Designing a minibinder against a TIGR02453 family protein

The surface this binder covers is a patch of strands, rich in aromatic and other nonpolar side chains, bordered by loops carrying many charged residues. It belongs to a TIGR02453 family protein from Bacteroidota. All structures and binding effects here are predicted by computation, and none is measured.

Target sequence: MIHPIQNADMLHQTTFDFLAELAINNNREWFMANKPRYETARKNVEELVDAIIKKLATIDPAVAGLTGKKSVMRIYRDVRFSKDKSPYKKNFGIVLGTTEKGVNGPCYYLHVEPGQCFVAGGYWMPPADHVKAIRQEIDYNTEEFKSIIGGKGFKQYFKELDVEEKLKTAPKGYPSDHPDIELLKLKSYTASTQLNAKELLDNKVVDKIVNIFSELFLLNQFLQNAISS

Starting binder, 91 residues: SSSSSSSFESFFRSLRFLRRSDIAELIRRAFDYFRANGKSKDGELKDFAKRVINYIIDNFDLSLFQIAMLYNILDNLDDDDDDDDEFFLED

Computed backbone of the complex, before any changes:
Amino acid sequence: MIHPIQNADMLHQTTFDFLAELAINNNREWFMANKPRYETARKNVEELVDAIIKKLATIDPAVAGLTGKKSVMRIYRDVRFSKDKSPYKKNFGIVLGTTEKGVNGPCYYLHVEPGQCFVAGGYWMPPADHVKAIRQEIDYNTEEFKSIIGGKGFKQYFKELDVEEKLKTAPKGYPSDHPDIELLKLKSYTASTQLNAKELLDNKVVDKIVNIFSELFLLNQFLQNAISS
Amino acid sequence: SSSSSSSFESFFRSLRFLRRSDIAELIRRAFDYFRANGKSKDGELKDFAKRVINYIIDNFDLSLFQIAMLYNILDNLDDDDDDDDEFFLED
């Protein structure tokens, strides 16, 4: 007799159910009473991430050493300095980044939260010396950069780079009429796209996410090359 | 030292007057502080960074991705040589 095996390579509805209930029962007593559900949900996410890493590593070998266990962010918060005193996050966040867990380099990000799932990547808020290097690389290799962010594959998932934060004026060393000044004024080089719950509960979710990450890989590779010189 | 606490309170009060267009500068200052002090075992310096980051989260209308990245910074402030996988609840 063949026992059906839960597909560890997809998100389970019980993971969403746990997060939804955590969001409206966000207190220590409820969490401790439901800790086995948390551990099951976290393991589901870690195994999904392990499957993503395995396939992504065939495209971006730098991620091969990452694991789901170390890449899924902790659920608890330090609330001492927060207006929101809820002790737990309402999501699982996954940062696939090799430089200081994605703080000082490009990364891939997966966000698992009922009704608010998304995929993102790039280099958020690089330090000044890295931003300087990235601007120099864009200015020198403009056509390569534009082919990445303007390519059909990238545009399939992302309309444009995120533009939430920009310099008000041209960066030092660049004229205000520079033909690519709007790219040079960015303070972050990131892109994001939403996922619905149906996509995460689908047995093709690993392929879907890896396809999106493959377009972010081109961006991440350009950015990493820029800061490595 | 207690003088760094006093400087923090003055700096923190000045944040209330920043325009929304200054969010990236606040985040950059928090990152710079983390980069300078995140490997330090000085709890006062780490708490300073946490106060700035939580102020940003509490007082600005951020995207979910911006919030996620700020949480990543907050979590990394607690990563030290112990590499602690323990799941603690604070009182």

Mutations are always in the binder. Each mutant is built on and compared with the baseline, the best design so far.

Mutant 1 has leucine in place of Phe31 and valine in place of Lys50. In helix 2, Phe31 rests on target Val103, Trp124 and Met125. In helix 3, Lys50 touches target Phe81 and pairs with target Asp78, but sits near the like charge of target Arg80. With these mutations, the binder is expected to bind more tightly, and both are kept. Leu31 retains Trp124 and Met125, while Val50 lies against Asp78 and Arg80. Elsewhere, binder Glu25 gains a salt bridge to target Lys187, which binder Arg28 also approaches. Relieving the repulsion with Arg80 may help, but neither mutation is tested alone.

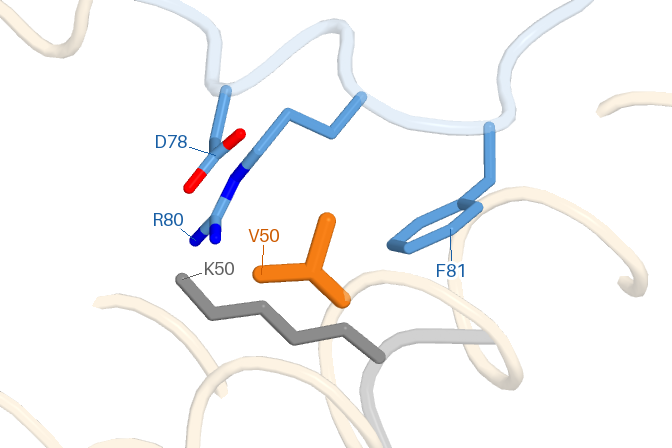
Valine in place of Lys50 near target Asp78, Arg80 and Phe81, with the old side chain gray, the new one orange and target residues blue. These views use one predicted model apiece and draw its polar contacts as dashes; the text goes by what most predictions agree on, which may be fewer bonds.

Mutant 2 has glutamine in place of Ala24, which touches target Glu165 from helix 2, and serine in place of Asp75, which contacts target Arg74 and pairs with Lys89 from helix 4. According to the structural model, this leaves binding essentially unaffected, so the baseline stays. Gln24 hydrogen-bonds to target Lys187 and the backbone of Glu164 and Lys166, but Ser75 holds no contact and binder Glu25 loses its salt bridge. Gains and losses may cancel.

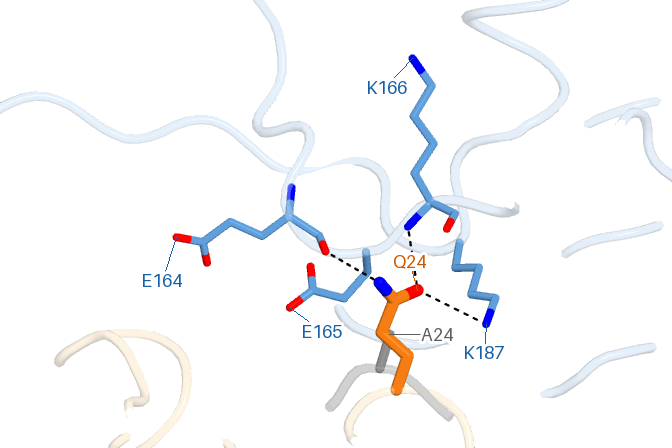
Glutamine in place of Ala24, with target Glu164, Glu165, Lys166 and Lys187.

Mutant 3 again has serine in place of Asp75, the partner of target Lys89, now with leucine in place of Phe87, a tail residue resting on target Tyr88. So, this mutant versus the baseline: they are predicted to bind about the same, and nothing is kept. Neither new side chain holds a contact, suggesting that both old interactions are dispensable.

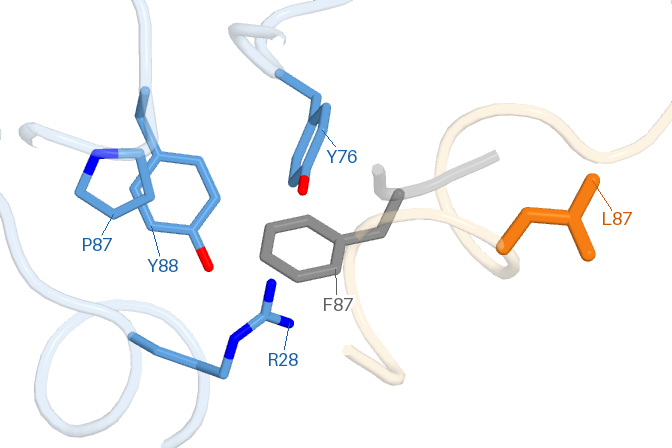
Leucine in place of Phe87, with target Arg28, Tyr76, Pro87 and Tyr88.

Mutant 4 has lysine in place of Phe87 and serine in place of Glu90, which respectively touch target Tyr88 and graze target Val79 and Arg80. Modelled binding comes out about equal to the baseline, which stands. Neither replacement finds a partner, while binder Asp85 and Leu89 pick up target Tyr76 and Phe31. The tail seems able to rearrange at little cost.

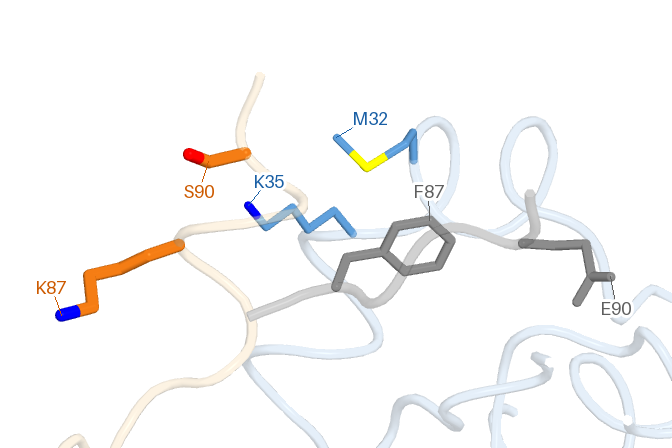
Lysine in place of Phe87 and serine in place of Glu90 near target Met32 and Lys35, with the old binder overlaid on the new pose.

Mutant 5 has methionine in place of Arg28, which sits in helix 2 near the like charge of target Lys187, and threonine in place of Asp84, which brushes target Arg74. Against the baseline, these mutations are predicted to leave the binder no better or worse, and neither is kept. Met28 nestles against target Met125 and Lys187, and Thr84 makes no lasting contact. Simply removing the repulsion appears insufficient.

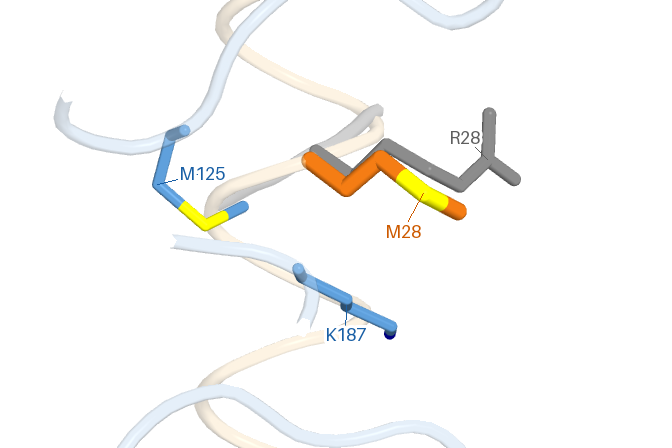
Methionine in place of Arg28, with target Met125 and Lys187.

Mutant 6 has tyrosine in place of both Asp80, a loop residue skimming target Arg74, and Phe88, which leans on target Asp78. The binder is expected to bind about as tightly as before, so the baseline remains. Tyr80 settles against Arg74 and Tyr88 against target Tyr76, while binder Ser63 loses its hydrogen bond to target Glu164. New aromatic contacts from the tail seem to bring no net benefit.

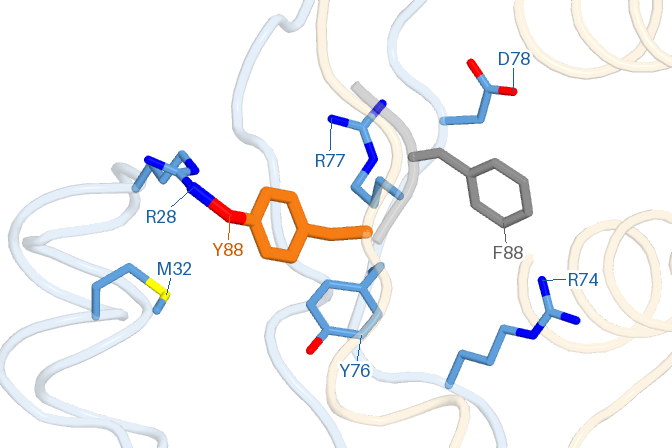
Tyrosine in place of Phe88, with target Arg74, Tyr76, Arg77 and Asp78.

Mutant 7 has histidine in place of Arg51, which contacts target Phe81 from helix 3, and methionine in place of Leu64, which meets target His111, Gln116 and Phe118 from helix 4. In the model, binding is much the same, and the mutations are dropped. Both replacements keep the old partners, so they probably do equivalent jobs.

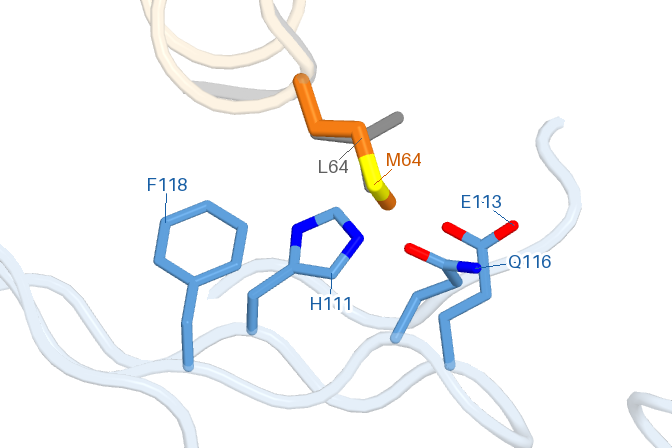
Methionine in place of Leu64, with target His111, Glu113, Gln116 and Phe118.

Mutant 8 has tryptophan in place of Asn72 and methionine in place of Glu86. In helix 4, Asn72 touches target Val95 and hydrogen-bonds to the backbone of Lys101, while Glu86 only grazes target Tyr76. Mutant and baseline are predicted to bind alike, so the baseline holds. Trp72 preserves both interactions and adds target Met73, and Met86 stays marginal. There seems to be room for a large ring, but no evident reward.

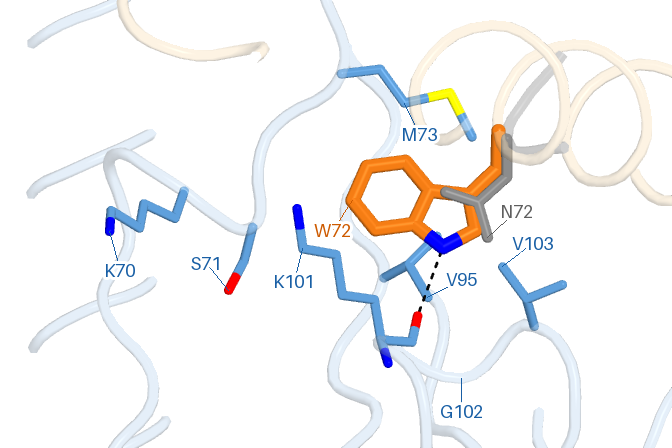
Tryptophan in place of Asn72, with target Met73, Val95, Lys101 and Val103.

Mutant 9 has threonine in place of Ser21, a loop residue brushing target Lys168, and leucine in place of Asp58, which hydrogen-bonds from helix 3 to target Ser82 and the backbone of Lys83. Computed binding comes out level with the baseline, and neither is kept. Thr21 has no stable partner, Leu58 merely rests on Lys83, and binder Asn59 loses its hydrogen bond to that lysine. These polar bonds may be worth little because water competes for them.

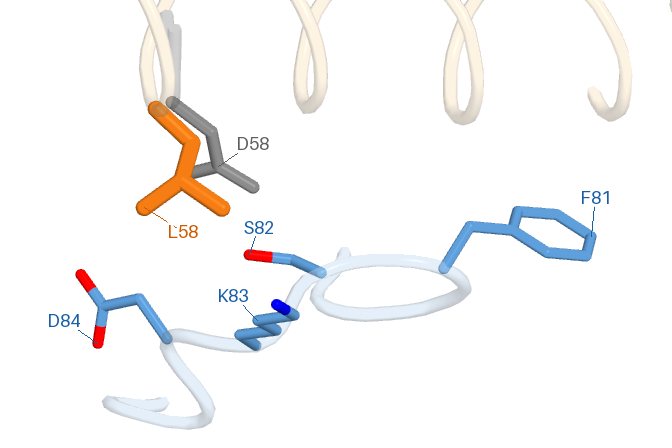
Leucine in place of Asp58, with target Phe81, Ser82, Lys83 and Asp84.

Mutant 10 has phenylalanine in place of Leu64, which meets target His111, Gln116 and Phe118, and leucine in place of Glu90, barely within reach of target Val79 and Arg80. The pair is predicted to leave binding about unchanged and is set aside. Phe64 keeps Gln116 and Phe118 but loses His111, and Leu90 holds nothing. Position 64 appears to accept several nonpolar shapes.

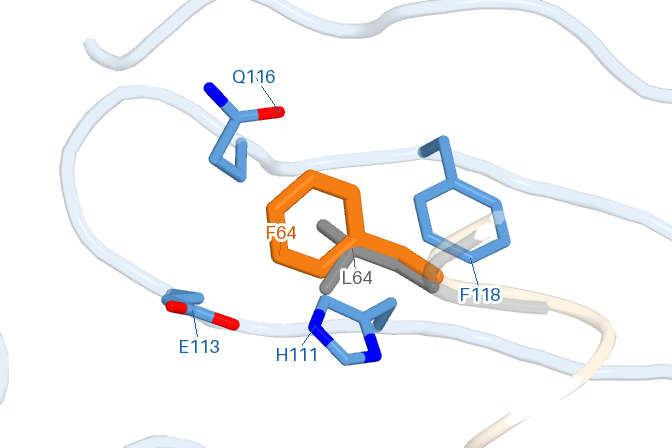
Phenylalanine in place of Leu64, with target His111, Glu113, Gln116 and Phe118.

Mutant 11 has aspartate in place of Glu25, the salt-bridge partner of target Lys187, and leucine in place of Asp80, which skims target Arg74. With these, the binder is expected to bind just as tightly, and the baseline stays. The shorter acid still reaches Lys187. Leu80 hydrogen-bonds to Arg74 through its own backbone, which needs no particular side chain and apparently adds little.

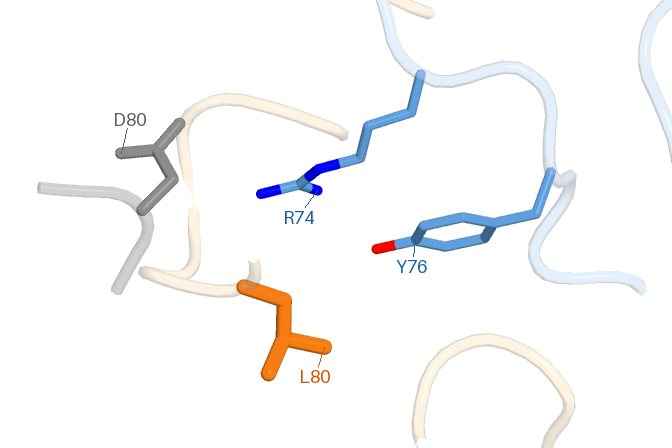
Leucine in place of Asp80 near target Arg74 and Tyr76, with the old binder overlaid on the new pose.

Mutant 12 has tyrosine in place of the binder's Asp78, a loop residue paired with target Arg74, and leucine in place of Phe87, which touches target Tyr88. According to the model, binding is largely unaffected, so neither carries forward. Tyr78 lies against Arg74 and hydrogen-bonds to the target's own Asp78, while Leu87 shifts to target Tyr76. The lost salt bridge seems either replaceable or unimportant.

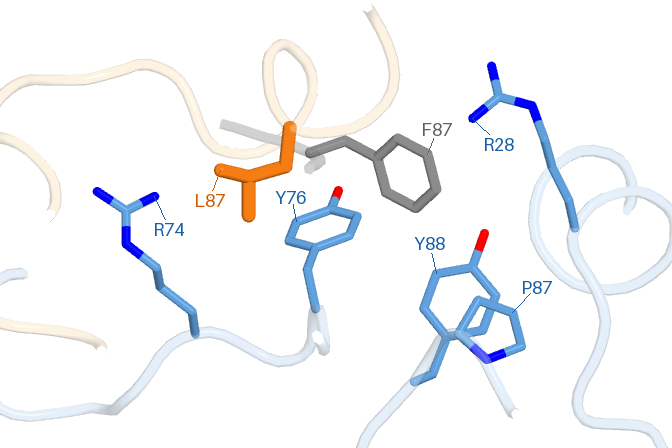
Leucine in place of Phe87, with target Arg74, Tyr76, Pro87 and Tyr88.

Mutant 13 has glutamate in place of Asp75, which contacts target Arg74 and Lys89, and aspartate in place of Phe88, which leans on target Asp78. Mutant versus baseline: predicted binding is about the same, and the baseline remains. Glu75 keeps the Lys89 salt bridge and also reaches target Met73 and the backbone of Arg74, while Asp88 disengages. Given the similar result with serine, position 75 looks permissive.

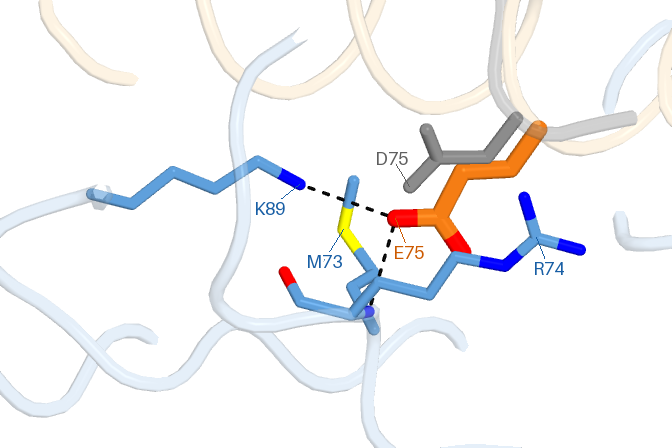
Glutamate in place of Asp75, with target Met73, Arg74 and Lys89.

Mutant 14 has serine in place of Asp22, a loop residue grazing target Lys168, and glycine in place of the binder's Asp78, the partner of target Arg74. Modelled binding comes out about equal to the baseline, and both are dropped. Neither new residue holds a contact. As glycine offers no substitute side chain, the Arg74 salt bridge probably contributes little.

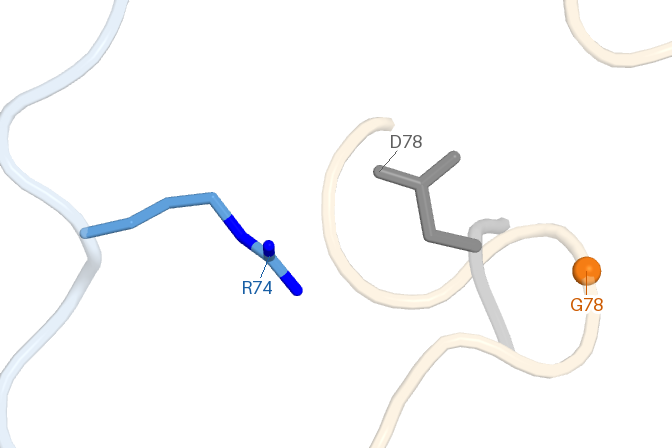
Glycine in place of binder Asp78, with target Arg74.

Mutant 15 has asparagine in place of Asp22, which grazes target Lys168, and glutamate in place of Arg28, the like-charged neighbor of target Lys187. Against the baseline, this is predicted to make a better binder, and it becomes the new baseline. Asn22 remains marginal. Glu28 lies against target Met125 and Lys187, taking over the salt bridge to that lysine from binder Glu25. Since methionine here brought no gain, turning repulsion into attraction is the likely explanation, though Asn22 may contribute.

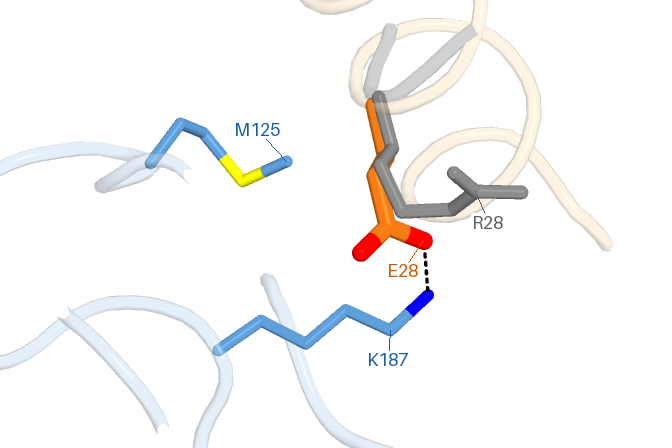
Glutamate in place of Arg28, with target Met125 and Lys187.

Mutant 16 has serine in place of Tyr71, which hydrogen-bonds to target Arg77 and touches Lys89 from helix 4, and threonine in place of Phe88, now resting on target Arg28. The binder is expected to bind about as tightly, so the baseline stands. Ser71 only brushes target Met73 and Lys89, Thr88 has no partner, and binder Asn72 loses target Val95. The contacts do not explain why these losses cost so little.

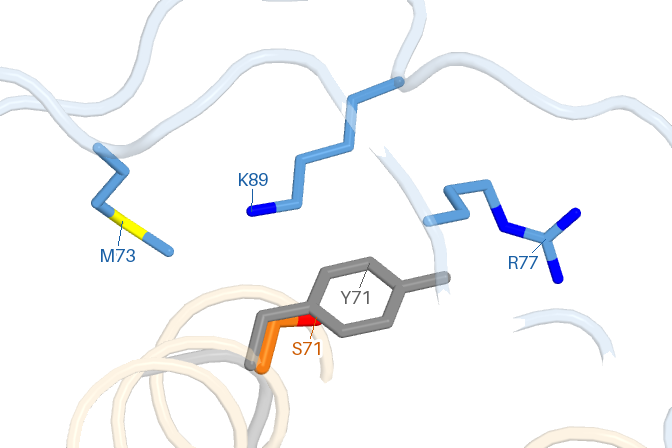
Serine in place of Tyr71, with target Met73, Arg77 and Lys89.

Mutant 17 has threonine in place of Phe88, which touches target Arg28, and glutamine in place of Leu89, which skims target Asp78 and Val79. The model shows binding essentially unaffected, and neither is kept. Thr88 is again unengaged and Gln89 just grazes target Arg77, consistent with a loosely held tail.

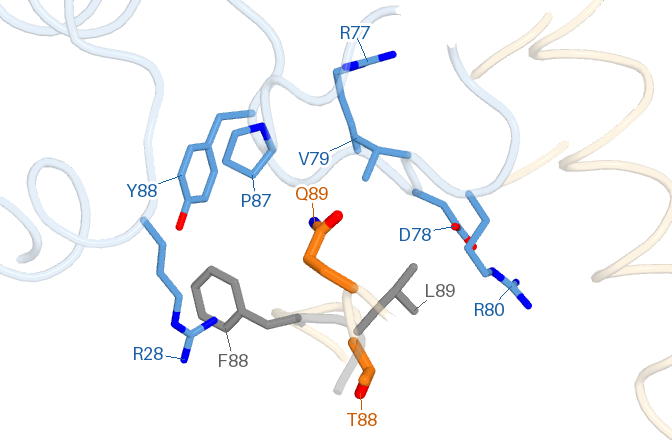
Threonine in place of Phe88 and glutamine in place of Leu89, with target Arg28, Arg77, Asp78 and Val79.

The best design overall is mutant 15, carrying Asn22, Glu28, Leu31 and Val50. It is predicted to bind more tightly than the starting binder, with a confidently modelled interface.

Final sequence: SSSSSSSFESFFRSLRFLRRSNIAELIERALDYFRANGKSKDGELKDFAVRVINYIIDNFDLSLFQIAMLYNILDNLDDDDDDDDEFFLED

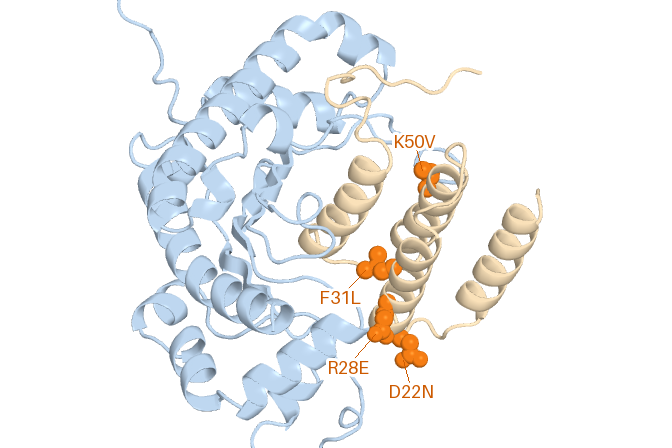
The final complex, with the target pale blue, the binder pale orange and the side chains that differ from the start as orange spheres.

So what does this target want? The predictions favor a nonpolar center. Binder Phe65, Ala68 and Met69 cover the strands around target Tyr109, Phe118 and Ala120, while binder Ile27, Leu31 and Leu70 gather around target Trp124 and Met125. Most of these are never mutated, so their importance is inferred from contacts. At binder position 64, leucine, methionine and phenylalanine all serve.

Around that center, the predictions favor an acid at position 28, facing target Lys187, and a small uncharged side chain such as valine at position 50, beside target Arg80, although each arrives with a second mutation. Avoid positive charges at those two spots. The polar contacts of binder positions 58, 71, 75 and 78 appear negotiable, and neither extra bulk at position 72 nor reworking the tail brings a predicted gain.